Edits to a nanobody directed at a DUF4242 domain-containing protein

The surface covered by the nanobody comprised a helix, the short strand and loop leading into it, and the end of a second helix with its trailing loop. The target was a DUF4242 domain-containing protein from a Chloroflexota bacterium. Binding was never measured, and all structures and outcomes described here were computed.

Target sequence: MLGDTTPGFSTGLSTLPDSLARRSAHNGRSVSLFIVDRIIPGLTVQQLGIAQHAMVESARRLGGNGARIRYIRSTLIPAQSRCLCLFEADHRNLVRTVNETAQFPFSRIDEALELATPLTVTAT

Starting nanobody sequence: QVQLQESGGGLVQAGGSLRLSCAASGTISSNYISGWYRQAPGKQREWVAGILSGGYIAYADFVKGRFTISRDNAKNTVFLQMNSLKPEDTAVYYCNRFVFTPRGFLNPWGKGTQVTVSS

Structure prediction before any mutation:
Amino acid sequence: MLGDTTPGFSTGLSTLPDSLARRSAHNGRSVSLFIVDRIIPGLTVQQLGIAQHAMVESARRLGGNGARIRYIRSTLIPAQSRCLCLFEADHRNLVRTVNETAQFPFSRIDEALELATPLTVTAT
Amino acid sequence: QVQLQESGGGLVQAGGSLRLSCAASGTISSNYISGWYRQAPGKQREWVAGILSGGYIAYADFVKGRFTISRDNAKNTVFLQMNSLKPEDTAVYYCNRFVFTPRGFLNPWGKGTQVTVSS
């Protein structure tokens, strides 16, 4: 099977400040966050849900074998035919393995930081 | 191009069984998402079950336990075994395959096969 890692466009992001974000601890060790970015024109929500199921099951099996990886959520952007899947994992290669085992194509995998929601003033 | 043909529909008594087939022909990739959908008159098409080329399977909540999706890779065919059929299962059943190719994506649909469950 030919690879489909040819980029169709570049993702340009503005420079972000070095903000510190919370990370989950696992057995006393922090894990990193990763976003799997995919753009698949013509894919319906139902078809995406089938592929999501496969990806979640792949992550569950790999995690059950002791690898530090967990699926967190997916965010669909229908106007862009784009799905962003969020994982916790020790290494990018674990995230790649999950997605390749599920045979669910992706454009890129990027390490990510979660920024906390600003505090709100409580009026009681 | 990829073409899909459903077969196996028909009239069956409540409690009976049918096995639907979806044969794919044309240019076939080893990487795809197959699904069964159904549409009753006056209703929106709804997803029933799906299988990926890697073998992972999922079902809609309403059909869990009564229907089983499977495939025969040598024949490029996906099946839906429908057991314990109810009148509410009466619909046109469609198969679909979203295909990932090196040159792009294909999203063919079959023409559908009628399933009618009498009480």
């Amino acid at each position: 099977m030919l690879g489909d890692t040819t980029p169709g466009f570049s993702t340009g992001l503005s420079t972000l400040p070095d903000s510190l974000a919370r990370r989950s601890a696992h057995n006393g060790r922090s894990v990193s966050l990763f976003i799997v970015d995919r753009i698949i024109p013509g894919l319906t929500v139902q078809q995406l849900g089938i592929a999501q199921h496969a990806m979640v099951e792949s992550a569950r099996r790999l995690g059950g074998n002791g690898a530090r990886i967990r699926y967190i959520r997916s965010t669909l952007i229908p106007a862009q035919s784009r799905c962003l899947c969020l994982f916790e994992a020790d290494h990018r290669n674990l995230v790649r393995t999950v997605n390749e085992t599920a045979q669910f194509p992706f454009s890129r995998i990027d390490e990510a930081l979660e920024l906390a929601t600003p505090l709100t003033v409580t009026a009681t | 191009q990829v073409q899909l043909q459903e077969s196996g529909g028909g009239l069956v008594q409540a409690g009976g069984s049918l096995r639907l087939s979806c044969a794919a022909s044309g240019t076939i990739s080893s990487n795809y998402i197959s699904g069964w959908y159904r549409q009753a008159p006056g209703k929106q098409r709804e997803w029933v079950a799906g299988i990926l080329s890697g073998g992972y399977i999922a079902y809609a909540d309403f059909v869990k336990g009564r229907f089983t999706i499977s495939r025969d890779n040598a024949k490029n065919t996906v099946f839906l075994q429908m057991n314990s059929l109810k009148p509410e299962d009466t619909a046109v059943y469609y198969c679909n395959r979203f295909v990932f190719t090196p040159r792009g994506f294909l999203n063919p649909w079959g023409k559908g096969t009628q399933v009618t469950v009498s009480s």

Residues are numbered sequentially along each chain, without an antibody numbering scheme. All edits were to the binder, and each candidate was made from and compared with the running best, initially the starting nanobody.

1. L52V was predicted to be indistinguishable from the running best. In CDR2, Leu52 had rested against target Ile50 and Ala51, whereas the shorter valine met Ala54 on the same helix. One small nonpolar contact apparently substituted for another, and the edit was not kept.

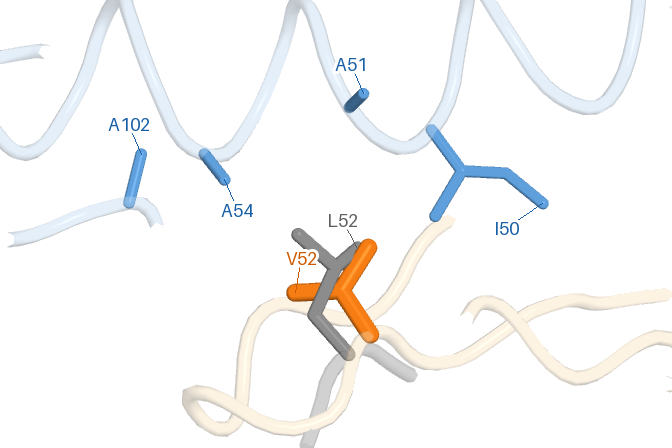
L52V beside target Ile50, Ala51 and Ala54, with the old side chain in gray, the new one in orange and target residues in blue. Dashes in these pictures mark polar contacts in a single prediction; a bond that most other predictions lack is treated as absent in the text.

2. Under F105Y+N107V, predicted binding was severely impaired. In CDR3, Phe105 had lain against target Ile40 and Pro41, while Asn107 had hydrogen-bonded to target Gln47 and the Gly42 backbone. The candidate could not be placed reliably on the target. Valine's side chain cannot form such bonds, although the added tyrosine hydroxyl may also have contributed.

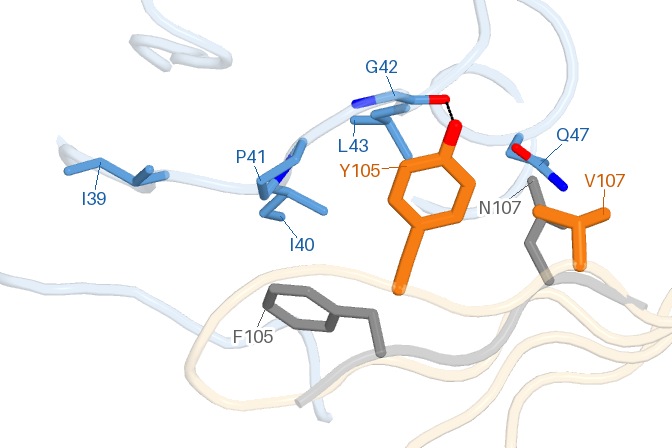
F105Y+N107V near target Ile40, Pro41, Gly42 and Gln47.

3. Y56D+N107G sharply lowered the modelled affinity and left the binding geometry uncertain. The CDR2 residue Tyr56 had covered target Ala54 and Glu57, so aspartate may have brought like charges together. Glycine also removed the hydrogen-bonding amide of binder Asn107, and the two effects could not be separated.

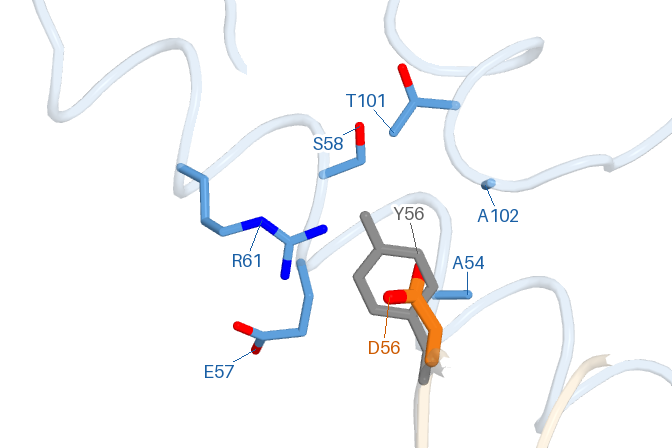
Y56D near target Ala54, Glu57 and Arg61.

4. For L52N, predicted binding was up. Asparagine kept the contact with target Ile50 and gave up that with Ala51, while binder Ser30 in CDR1 gained a backbone hydrogen bond to target Gln103. The benefit may therefore have come indirectly, from a resettling of neighbouring loops. This candidate became the running best.

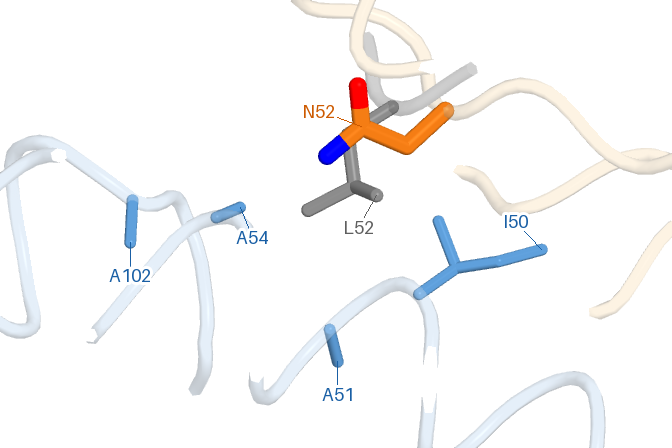
L52N beside target Ile50, Ala51 and Ala54.

5. N31F+F105W was expected to weaken the complex greatly. Asn31 in CDR1 had touched target Gln103 and hydrogen-bonded to its backbone, and binder Phe105 had met target Ile40 and Pro41. No dependable complex emerged. Both replacements were bulkier, and either may have crowded the interface.

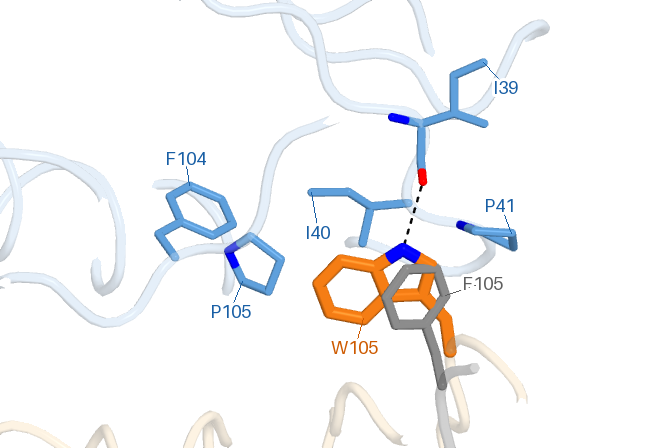
F105W near target Ile40, Pro41 and Pro105.

6. G50S was predicted to bind worse. This CDR2 position only grazed target Ile50, whether as glycine or as serine, and binder Phe98 even gained a contact with target Pro41. The contacts did not explain the decline.

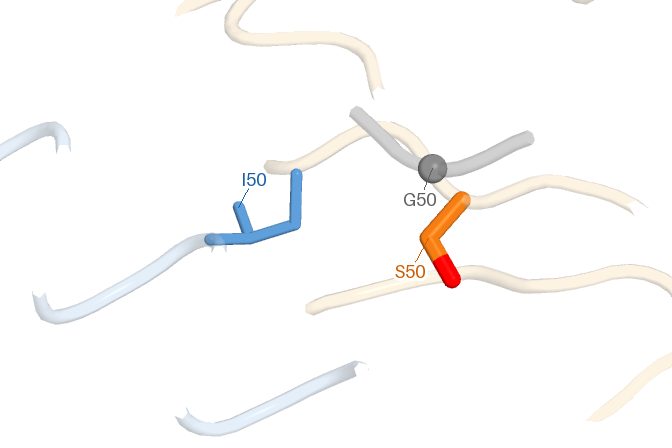
G50S beside target Ile50.

7. I33M was predicted to bind far more loosely than the running best. Ile33 in CDR1 had nestled against target Gln47 and Ile50, and with methionine no trustworthy binding arrangement was found. Because methionine is also hydrophobic, the result suggested that the compact, branched shape of isoleucine mattered.

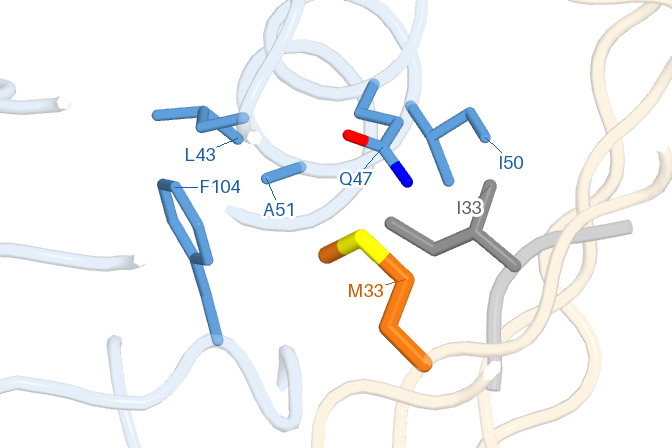
I33M near target Leu43, Gln47 and Ile50.

8. Under Y56T+N107S, computed binding was badly impaired, and the binder's position was unresolved. Threonine replaced the ring that had lain on target Ala54. Serine, although polar, may have been too short to reproduce the bonds from binder Asn107 to target Gly42 and Gln47. Either edit could have been responsible.

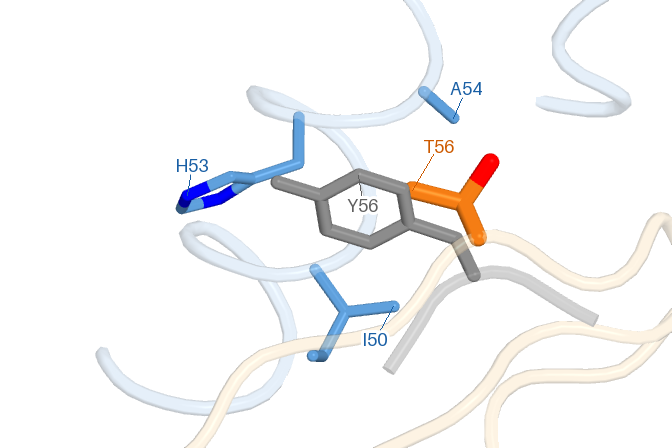
Y56T near target Ile50, His53 and Ala54.

9. I33P greatly reduced the predicted affinity and gave no credible docking. Proline probably could not reproduce the fit of isoleucine against target Gln47 and Ile50, and it may also have distorted the binder's backbone. As with methionine, nonpolar character alone was insufficient.

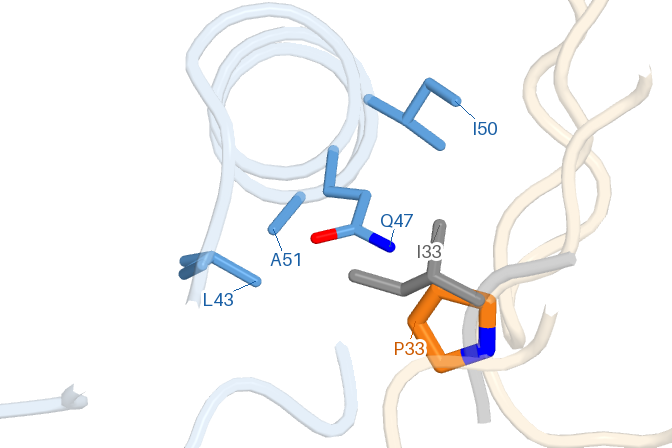
I33P, laid onto the earlier design's pose, near target Gln47 and Ile50.

10. For N31I+G54P, modelled binding rose. Binder Ile31 gave up the hydrogen bond to the target Gln103 backbone but lay against both Gln103 and Pro105. In CDR2, Gly54 had only brushed target Gln103, whereas proline pressed on Ala102 and Gln103. Binder Ser30 also lost its bond to Gln103, so broader nonpolar contact, perhaps with a stiffer CDR2, appeared to outweigh the lost hydrogen bonds. Neither edit could be credited alone, and both were carried into the new running best.

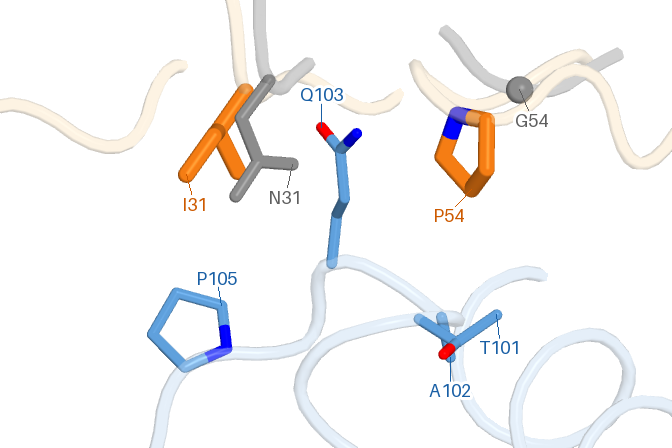
N31I+G54P beside target Ala102, Gln103 and Pro105.

11. S53P was expected to weaken the complex. Ser53 in CDR2 had hydrogen-bonded to target Gln103, which proline scarcely reached. Binder Tyr56 lost a hydrogen bond to target His53, Pro54 lost target Ala102, and framework Trp47 lost target Ile50. Consecutive prolines may have forced the loop into a less suitable shape.

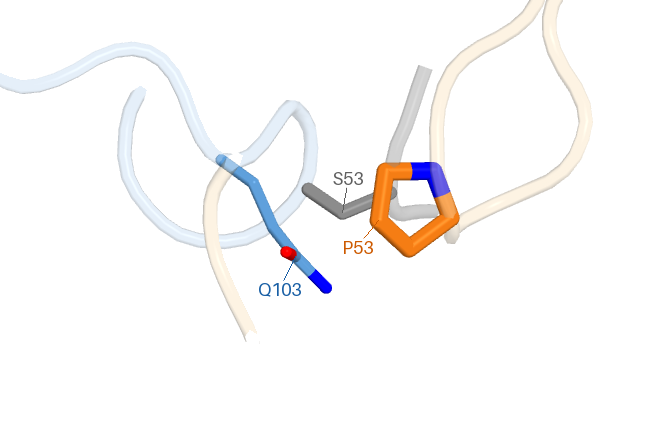
S53P beside target Gln103.

12. N96P was predicted to bind much worse, with no well-defined placement on the target. Asn96, at the base of CDR3, had hydrogen-bonded to target Gln47. Proline removed that amide and restricted the backbone, and either change could account for the result.

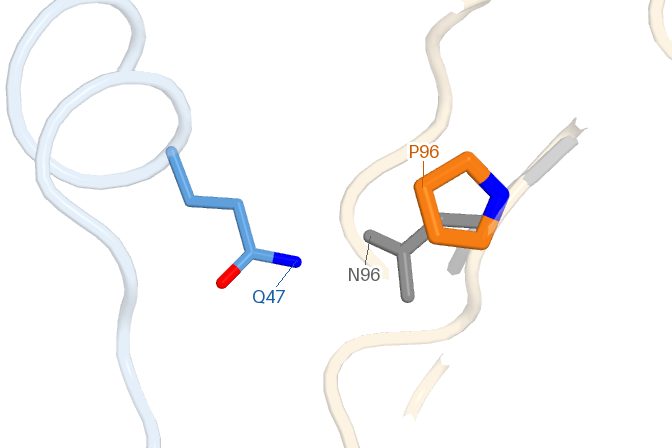
N96P, laid onto the earlier design's pose, near target Gln47.

13. S30T+F98T was predicted to bind more loosely than the running best. Binder position 30 remained in only marginal contact with target Gln103. In CDR3, Phe98 had spanned target Ile40, Gly42, Leu43 and Gln47, whereas threonine offered only a hydrogen bond to Gln47. Binder Trp47 also parted from target Ile50. Reduced coverage at position 98 was the likelier cause, though it was not tested alone.

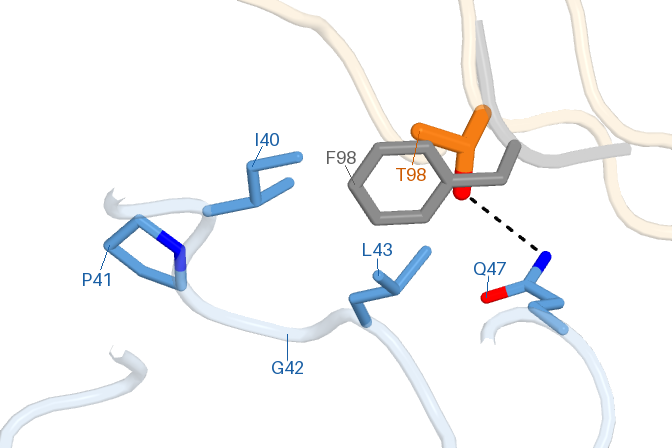
F98T near target Ile40, Gly42, Leu43 and Gln47.

14. Under S53A, predicted binding was essentially preserved. Alanine gave up the hydrogen bond to target Gln103, and binder Ile31, Trp47 and Pro54 lost contact with target Gln103, Ile50 and Ala102, respectively. The serine's bond thus seemed dispensable, which pointed to backbone restriction as the difficulty with proline. The running best was unchanged.

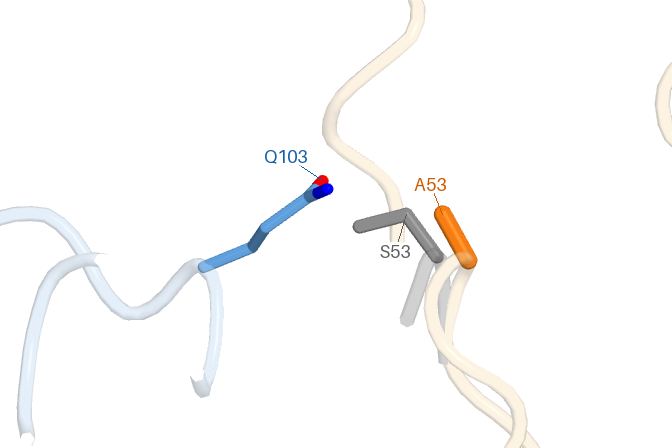
S53A beside target Gln103.

15. S53D+N107S lowered the computed affinity steeply, and no convincing complex formed in the prediction. Aspartate put a charge where binder Ser53 had bonded to target Gln103, and serine again shortened the side chain that had reached target Gly42 and Gln47. Every candidate lacking binder Asn107 had fared this way, but each also carried another edit.

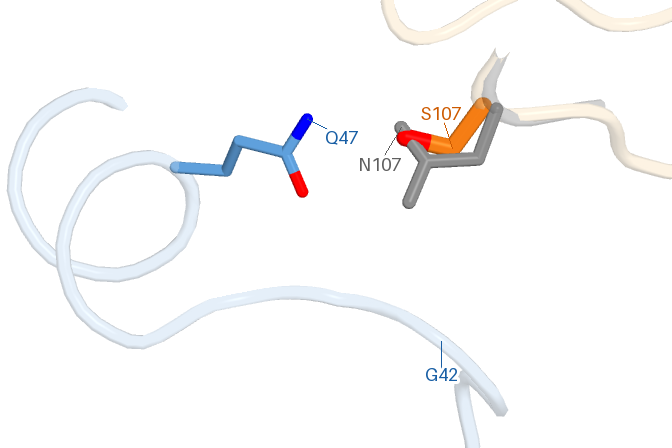
N107S, laid onto the earlier design's pose, near target Gly42 and Gln47.

16. For Y56A+F100Y, predicted binding was down. Binder Ala56 still touched target His53 and Ala54 but lacked the tyrosine's hydrogen bond to His53. In CDR3, Phe100 had bridged target Ile40 and Pro105, whereas tyrosine reached only Pro105. Binder Phe98 also lost target Gly42. Both edits thinned the interface and may have shared the cost.

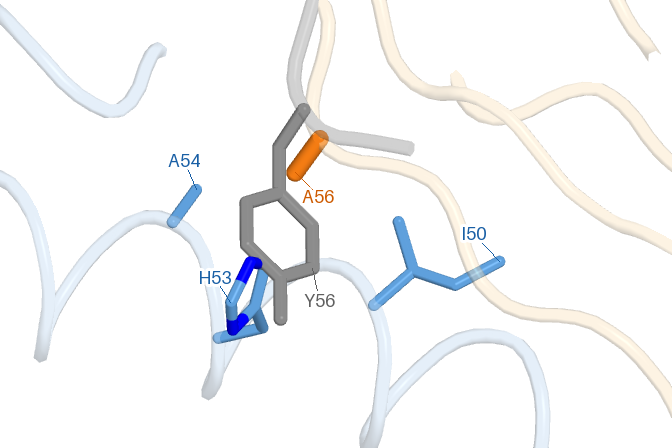
Y56A near target Ile50, His53 and Ala54.

17. I31N+F98I was expected to loosen the complex. The restored binder Asn31 regained its hydrogen bond to the target Gln103 backbone but lost Pro105. Binder Ile98 met only target Gln47, leaving Ile40, Gly42 and Leu43, and binder Trp47 lost target Ile50. Like threonine, isoleucine appeared too short to span this site, although the reversion may have contributed.

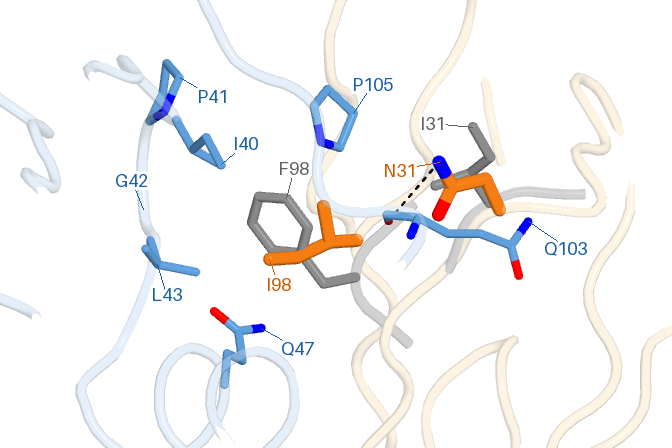
I31N+F98I near target Ile40, Gly42, Gln47, Gln103 and Pro105.

18. F98R was predicted to bind better. Arginine lost the phenylalanine's contact with target Leu43 but still lay along Ile40 and Gln47, and it added hydrogen bonds to Gln47 and the backbone of Pro41 and Gly42. Binder Phe100 gained target Phe104, while binder Trp47, Phe105 and Asn107 lost their links to target Ile50, Pro41 and Gly42, respectively. Arginine's long stem and hydrogen-donating tip probably suited a site that combined nonpolar surface with exposed backbone carbonyls. The edit was kept.

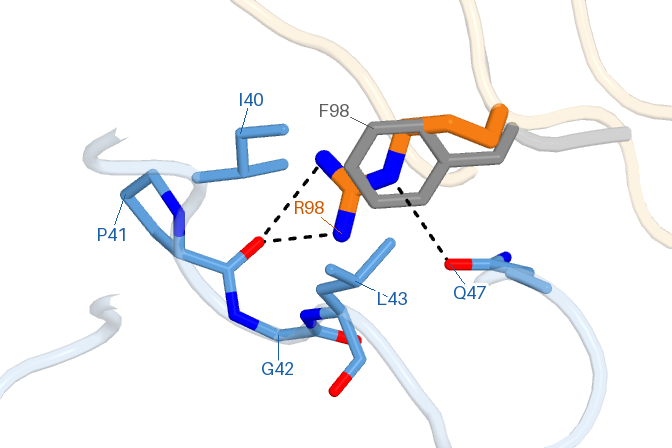
F98R beside target Ile40, Pro41, Gly42 and Gln47.

The best design overall carried N31I+L52N+G54P+F98R. It was predicted to bind far better than the starting nanobody, with a confidently modelled interface.

Final nanobody sequence: QVQLQESGGGLVQAGGSLRLSCAASGTISSIYISGWYRQAPGKQREWVAGINSPGYIAYADFVKGRFTISRDNAKNTVFLQMNSLKPEDTAVYYCNRRVFTPRGFLNPWGKGTQVTVSS

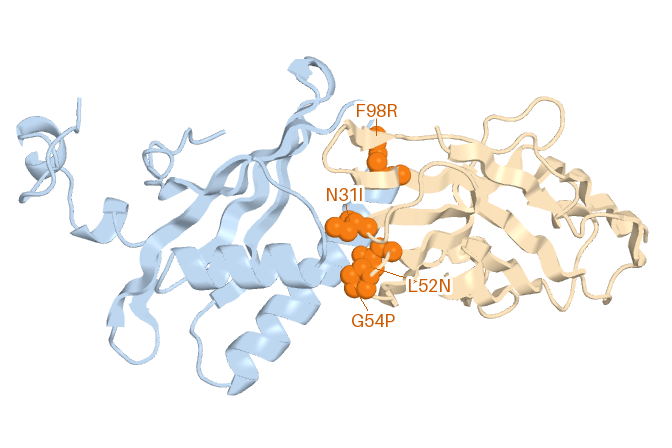
The final complex, with the target in pale blue, the binder in pale orange and the side chains that differ from the start as orange spheres.

Around target Gln47 and the loop preceding it, the predictions favored hydrogen-bonding side chains with sufficient reach: arginine at binder position 98, and asparagine at 96 and, on evidence from paired edits only, at 107. Along the main helix they favored the branched shape of binder Ile33 against target Gln47 and Ile50, with Asn52 beside it. Binder Trp47, which was never varied, covered target Gln46, and Tyr56 covered Ala54 and Glu57. The patch formed by target Ile40 and Ala102 to Pro105 appeared to prefer nonpolar partners, namely binder Ile31 and Pro54, introduced together, and the original Phe100 and Phe105. Serine and alanine served about equally at binder position 53.

The predictions argued against proline at binder positions 33, 53 and 96, methionine at 33 and serine at 50. Less certainly, because these edits came in pairs, they also disfavored short side chains at 98, replacement of Tyr56 or Asn107, aspartate at 53, phenylalanine at 31, and larger or more polar rings at 100 and 105.